# Shaping a nanobody against a VOC domain protein

The target is a VOC domain-containing protein from the Terrabacteria group, and the sequence shown may be one domain of it.

Target: MNQTLEVAFLGVSDVDVSKDFYTRAGFNPDHDSVVHEGLRFVQMTPPGSGCSIAFGEGITEVVPGGAHLMLCADDITAARQHLLDAGFDVSEVDVQPWGHFVYFSDPDGNRWNVQYLPHRHTND

Starting nanobody (VHH): QLQLVESGGGLVQAGGSLRLSCTASGSTYFMGWFRQGPGKEREFVAYIIIQLDKIYYADSVKGRFTISRDNAKNTLYLQMNSLKSEDTAVYYCAAIRMGRLMELVWGKGTRVTVSS

This is the structural model for those sequences.
Amino acid sequence: MNQTLEVAFLGVSDVDVSKDFYTRAGFNPDHDSVVHEGLRFVQMTPPGSGCSIAFGEGITEVVPGGAHLMLCADDITAARQHLLDAGFDVSEVDVQPWGHFVYFSDPDGNRWNVQYLPHRHTND
Amino acid sequence: QLQLVESGGGLVQAGGSLRLSCTASGSTYFMGWFRQGPGKEREFVAYIIIQLDKIYYADSVKGRFTISRDNAKNTLYLQMNSLKSEDTAVYYCAAIRMGRLMELVWGKGTRVTVSS
Repeated sequence: MNQTLEVAFLGVSDVDVSKDFYTRAGFNPDHDSVVHEGLRFVQMTPPGSGCSIAFGEGITEVVPGGAHLMLCADDITAARQHLLDAGFDVSEVDVQPWGHFVYFSDPDGNRWNVQYLPHRHTND
Repeated sequence: QLQLVESGGGLVQAGGSLRLSCTASGSTYFMGWFRQGPGKEREFVAYIIIQLDKIYYADSVKGRFTISRDNAKNTLYLQMNSLKSEDTAVYYCAAIRMGRLMELVWGKGTRVTVSS
């Protein structure tokens, strides 16, 4: 019936660089577990999300830079401004009848957008 | 909370065998064996990344130690054959739990002593 995506693994080339990037993007650093030299798990969650991203060393075979991921936000202008204030290269707001979108990429080229979807704010 | 319970440690003569068990209280993404000998840093022995079905062994134990899993019981086994005095250590189980919070948990350890 109801299913939730809980954790998505990303490929990253430098765990510390990526952890810093996602921290500045507003993700909560839930865990950074060094099991052993060369074996590390990082899990980070956007505030209010039920889904985390995870990345690290020796823990996944996901190729760096291959992910395309999407966030939703209630206030696209505020979301964009937060990313600009954090020093990101963020697109202008892309306005469409079905939604408003901003785009950015992480250090490995994993592509993100933030979306405002009007239909999620209707009471029917 | 994920809990880990190790068992199977003991005193064994060189050349002998032991089987360690580690039972997790729930599903895991990662499970592995690590050990710490007297006056030494903790080192990896063998581990499995369960979702990838990938097993790794330290060079010092390849060919002598084998890990296997009973998925129904969330149990990881370490079969230790041809034991040497340098295998004397406290053996720790470690796991990353499956789920929303992928927490690293360590067991309390089980002592293995290999006598000459």

The site spans strands carrying hydrophobic target residues (V7, F9, V35, L39, F41) and polar ones (H31, S33, H36, Q43). Target loops add E6, S49 to C51, and G58 to E61.

All structures and binding effects here are computed, not measured. Numbering runs sequentially along each chain, without an antibody scheme, and residues belong to the nanobody unless labelled as the target's. Each mutant is made from and compared with the parent, the best design so far.

## 1. F30->R + R100->W

F30 rests on target V35 and L39, while R100 forms a salt bridge with target E6 and hydrogen bonds with target Q43 and G50. Replacing both is predicted to impair binding severely. No reliable binding pose emerges, so lost hydrophobic packing and lost charge pairing are only possible causes.

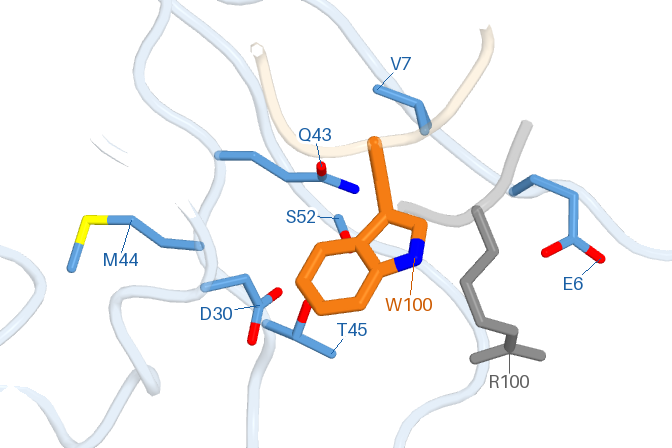
R100->W laid onto the parent's pose near target E6 and Q43, with the old side chain gray, the new one orange and target residues blue. In every panel, a dashed line is a polar contact in that particular model; the text follows the consensus of the predictions, so the two can differ.

## 2. Y47->N

Y47 lies against target L39. Asparagine here is predicted to impair binding. The complex cannot be modelled with confidence, but a small polar amide probably covers a leucine less well than an aromatic ring does.

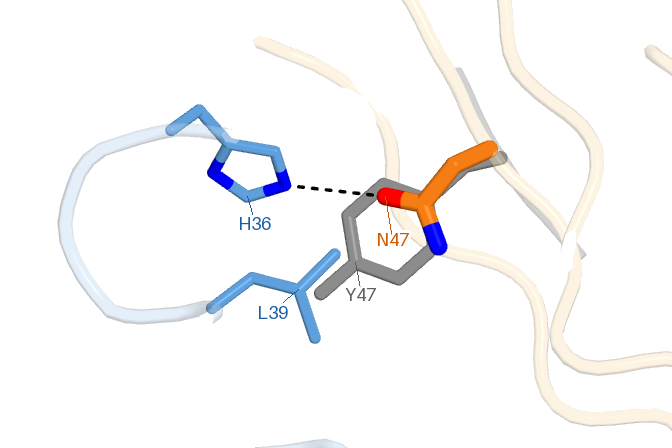
Y47->N beside target H36 and L39.

## 3. R100->W

R100, the salt-bridge partner of target E6, now changes alone. The substitution is predicted to impair binding, and the pose is uncertain. Tryptophan cannot pair with glutamate's charge, which may explain the loss. The larger drop in mutant 1 suggests that F30->R does additional harm there.

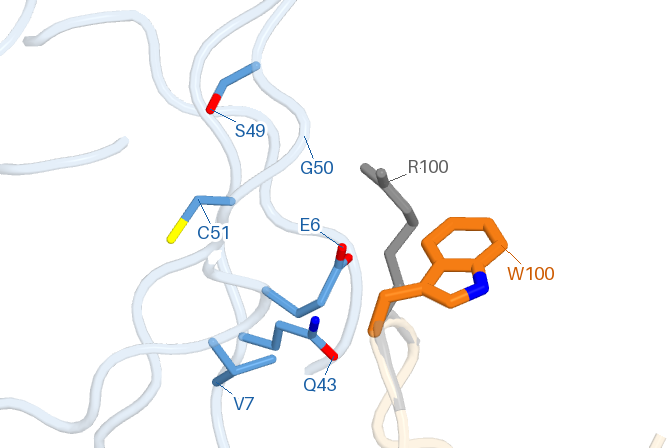
R100->W near target E6, Q43 and G50.

## 4. F30->G + R100->Q

The side chains facing target V35 and L39 (F30) and target E6 (R100) both become smaller. This pair is predicted to impair binding, leaving no dependable pose. Glycine offers no side chain for packing and glutamine no charge, and either could be responsible.

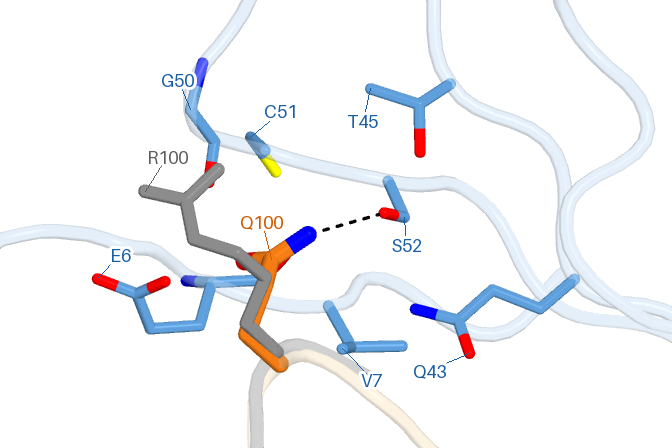
R100->Q near target E6, Q43 and G50.

## 5. I49->N + I96->V

I49 touches target I59, and I96 touches target F41. Predicted binding is essentially unchanged, so the parent stays. N49 hydrogen-bonds to the backbone of target G58 and I59, and V96 still reaches target F41. M102 gains contact with target A54, while Y29 loses its hydrogen bond to target I59. Gains and losses may cancel.

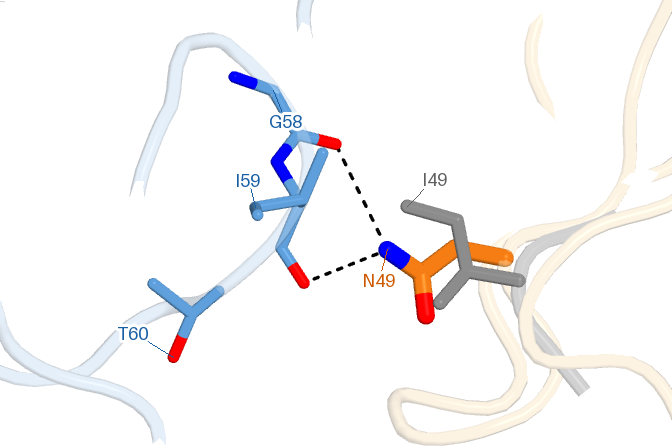
I49->N beside target G58, I59 and T60.

## 6. I49->L + L101->I

I49 sits against target I59, whereas L101 only grazes target H31 and Q43. Together, the substitutions are predicted to improve binding, and this mutant becomes the parent.

L49 keeps the same partner and I101 remains peripheral. Elsewhere, M98 meets target F9, and the backbones of G99 and R100 gain hydrogen bonds to target Q43 and E6, respectively. Packing of E103 on target H31 and of L104 on target S33 is lost. The loop around position 100 may settle more favorably, though neither substitution can be credited alone.

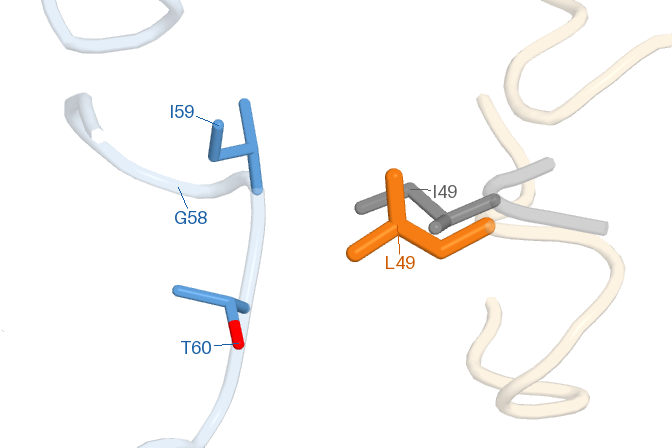
I49->L beside target G58, I59 and T60.

## 7. G99->Y + L104->S

G99 bonds to target Q43 through its backbone, and L104 lightly brushes target S33 and V35. The combination is predicted to impair binding sharply. Y99 keeps the backbone bond and S104 adds a hydrogen bond to target S33, so the contacts do not explain the drop. A bulky ring replacing glycine might strain the loop.

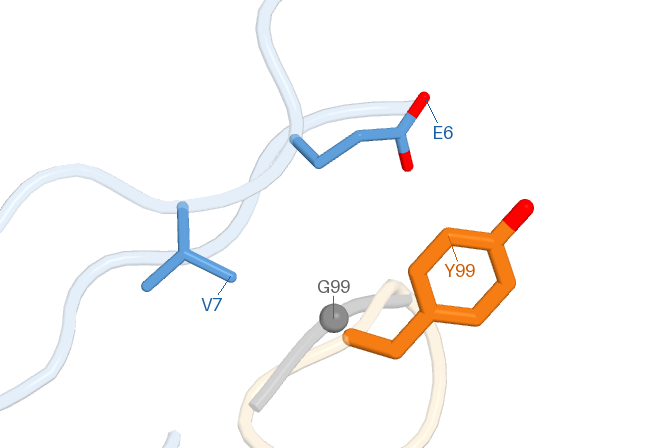
G99->Y near target E6 and V7.

## 8. L104->Y

L104 scarcely reaches target S33 and V35. Tyrosine is predicted to improve binding and is carried forward. Y104 lies across target H31, S33 and V35, although F34 loses contact with target H36. The broad ring probably suits this partly polar strand surface by covering more of it.

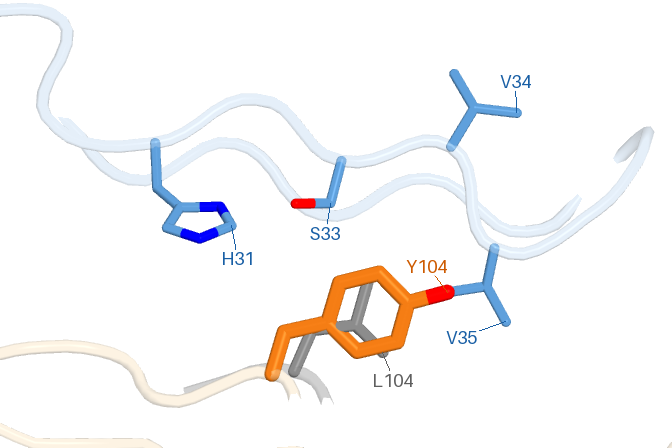
L104->Y beside target H31, S33 and V35.

## 9. L49->M + Y104->N

L49 contacts target I59, and Y104 covers target H31, S33 and V35. Changing both is predicted to impair binding. M49 additionally reaches target L39 and F41, and I96 gains target V35, but N104 touches and hydrogen-bonds to target S33 alone. Losing the ring plausibly outweighs the added packing.

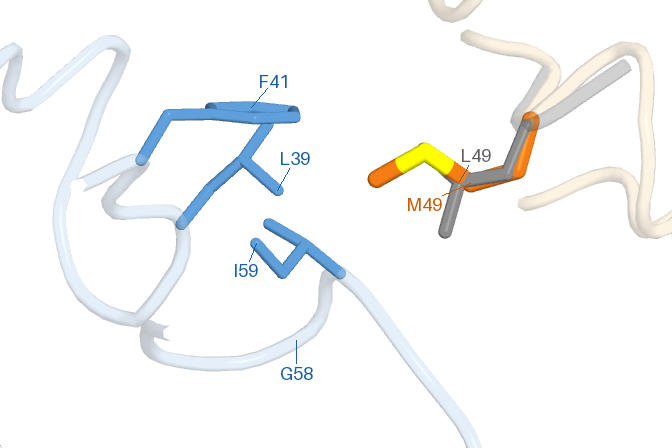
L49->M among target L39, F41 and I59.

## 10. G99->A + M102->L

In the parent, G99 makes a backbone hydrogen bond to target Q43, and M102 leans on target H31 and F41. These substitutions are predicted to improve binding, and both are kept.

A99 preserves the bond, while L102 rests against target H31 and Q43. Each new residue is less flexible than the one it replaces, so the loop may give up less freedom on docking. Their separate contributions are unknown.

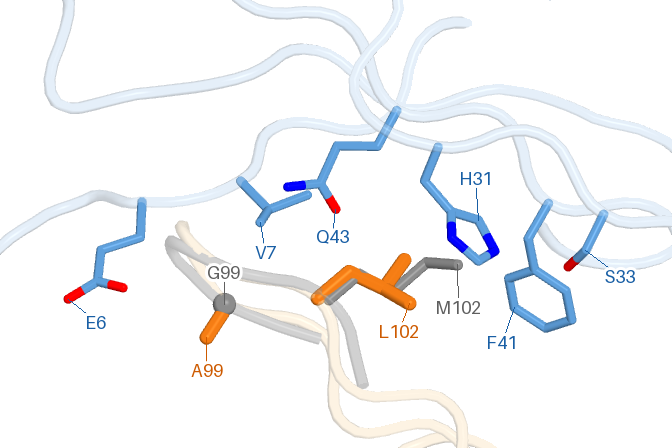
G99->A + M102->L near target H31, F41 and Q43.

## 11. F30->Q + L49->H

F30 now nestles among target V35, L39 and F41, with L49 against target I59. This mutant is predicted to impair binding greatly and yields no trustworthy pose. Both replacements are more polar, probably a poor match for these hydrophobic partners.

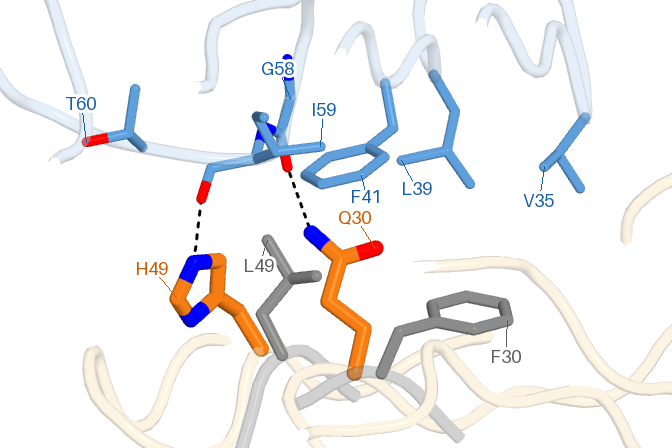
F30->Q + L49->H near target V35, L39, F41 and I59.

## 12. Y104->L

Y104 spans target H31, S33 and V35. Restoring leucine is predicted to impair binding. L104 makes only glancing contact with target S33 and V35. New contacts elsewhere (F34 with target H36, Y47 with target G58, W106 with target V35) apparently cannot make up for the ring.

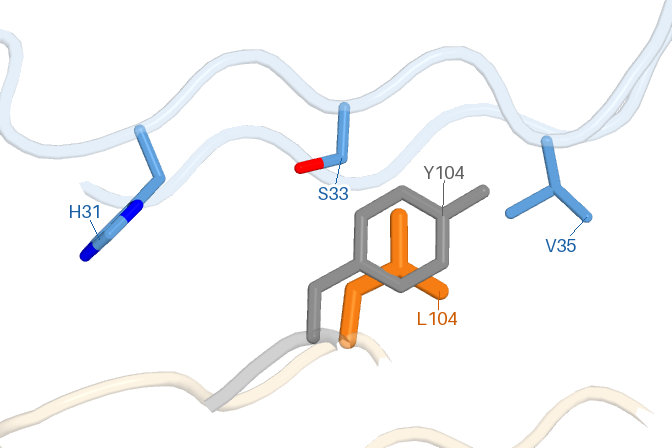
Y104->L beside target H31, S33 and V35.

## 13. L49->Y + I96->K

L49 and I96 press against target I59 and F41, respectively. The pair of substitutions is predicted to impair binding severely. Without a reliable pose the cause is tentative: tyrosine may crowd the interface, or lysine may bury an unpaired charge.

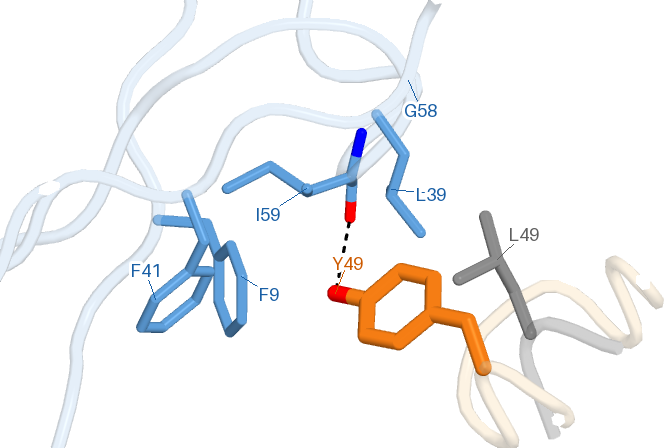
L49->Y near target L39, F41 and I59.

## 14. Y29->F + K54->P

Y29 contacts target F9 and F41 and hydrogen-bonds to the backbone of target I59, while K54 forms a salt bridge with target E61. Replacing them is predicted to impair binding strongly, and no pose is convincing. The missing hydroxyl, the missing charge and proline's backbone constraint could each contribute.

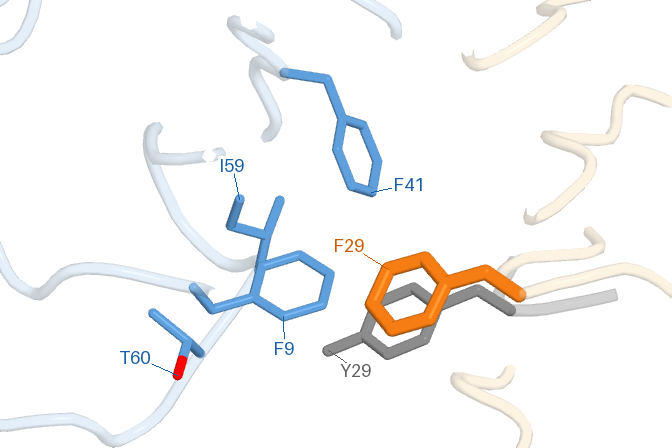
Y29->F near target F9, F41 and I59.

## 15. L52->D + Y104->L

L52 skims target I59, T60 and E61, and Y104 covers target H31, S33 and V35. A large impairment of binding is predicted. D52 touches target E61 and bonds to its backbone, and L104 shifts to target V35 and F41. Y56 gains a hydrogen bond to target E61, but the K54 salt bridge disappears, and Y29 and F30 lose target F41. An acid beside the target's glutamate may compound the loss of the ring.

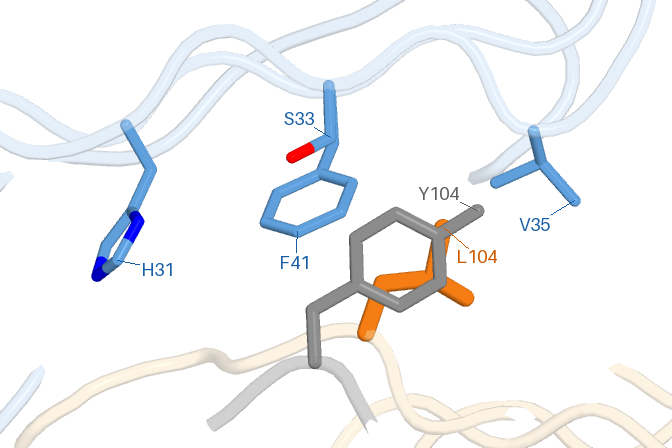
Y104->L near target H31, S33, V35 and F41.

## 16. R100->S + L102->N

R100 now lies along target E6 and G50 and hydrogen-bonds to target E6, Q43 and S49. L102 contacts target H31 and Q43. The two substitutions are predicted to impair binding. S100 bonds only to target E6, while N102 keeps leucine's partners and hydrogen-bonds to both. Serine's short reach, or the cost of stripping water from asparagine, may outweigh the new bonds.

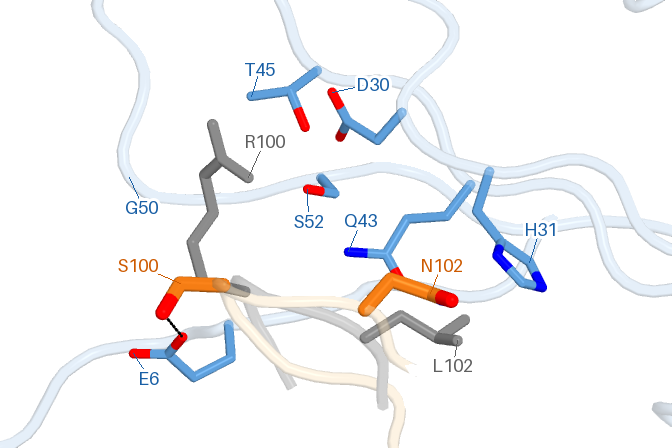
R100->S + L102->N near target E6, H31, Q43 and G50.

## 17. Y104->V

The ring over target H31, S33 and V35 gives way to a short, branched side chain. Valine is predicted to impair binding. It hardly reaches target H31 and S33, though F34 picks up target H36 and W106 picks up target V35. As with leucine, hydrophobicity without breadth seems insufficient.

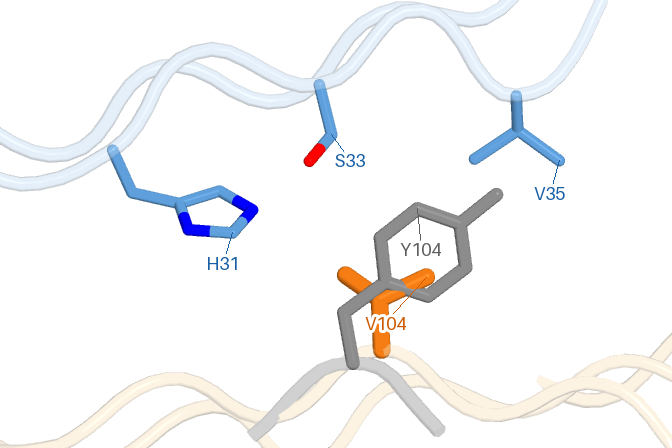
Y104->V beside target H31, S33 and V35.

## 18. K54->R + Y104->L

K54 pairs with target E61, and Y104 rests on target H31, S33 and V35. Together, the changes are predicted to impair binding markedly. R54 retains the salt bridge and L104 contacts target S33 and V35. I101 and L102 gain contacts, but M98 leaves target F9 and F41, and A99 loses its bond to target Q43. This loop rearrangement may explain why the drop exceeds that of Y104->L alone.

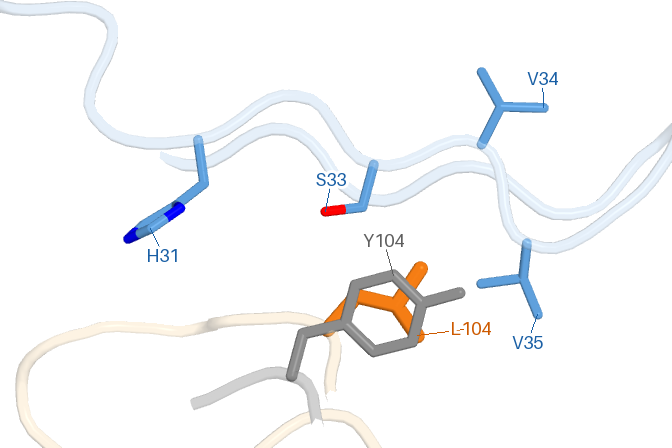
Y104->L near target H31, S33, V34 and V35.

## 19. L102->M + Y104->L

L102 touches target H31 and Q43, while Y104 covers target H31, S33 and V35. Reverting both is predicted to impair binding heavily. M102 reaches target V7, F9 and Q43, and L104 meets target S33 and V35. Despite further gains elsewhere, M98 again loses its packing and A99 its hydrogen bond, suggesting that the loop's arrangement matters more than added contacts.

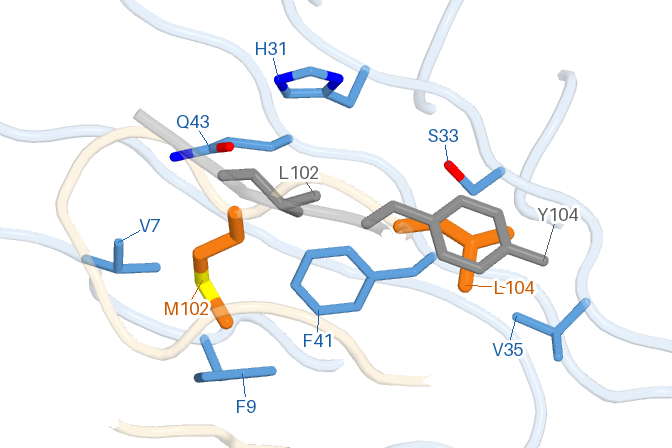
L102->M + Y104->L near target V7, F9, S33, V35 and Q43.

## The final design

Mutant 10 is the best overall and is predicted to bind far better than the starting nanobody. It carries I49->L + G99->A + L101->I + M102->L + L104->Y.

Final sequence: QLQLVESGGGLVQAGGSLRLSCTASGSTYFMGWFRQGPGKEREFVAYILIQLDKIYYADSVKGRFTISRDNAKNTLYLQMNSLKSEDTAVYYCAAIRMARILEYVWGKGTRVTVSS

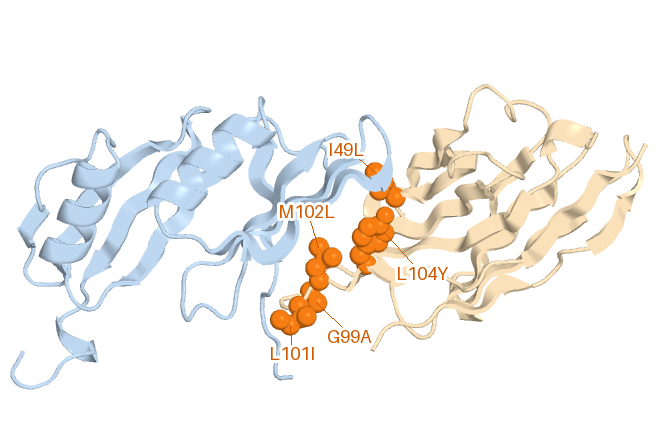
The final complex, with the target pale blue, the nanobody pale orange and side chains that differ from the start as orange spheres.

## What this target wants from a binder

The predictions most clearly favor a broad ring at position 104, where tyrosine outperforms leucine and valine across target H31, S33 and V35. Single substitutions also support aromatic Y47 against target L39, and long, positively charged R100 near target E6.

Evidence from paired substitutions is less direct. It favors hydrophobic F30, L49 and I96 against target V35, L39, F41 and I59, although N49 with V96 is tolerated. It also favors small A99 and aliphatic L102 near target Q43, in a loop that holds M98 on target F9 and F41. Y29 and K54 are best retained to engage target I59 and E61.

The predictions argue against shrinking positions 47 and 104 and, more tentatively, against bulk at 99, charge at 30 or 96, and an acid beside target E61. In these models, exchanging packing for extra hydrogen bonds brings no gain.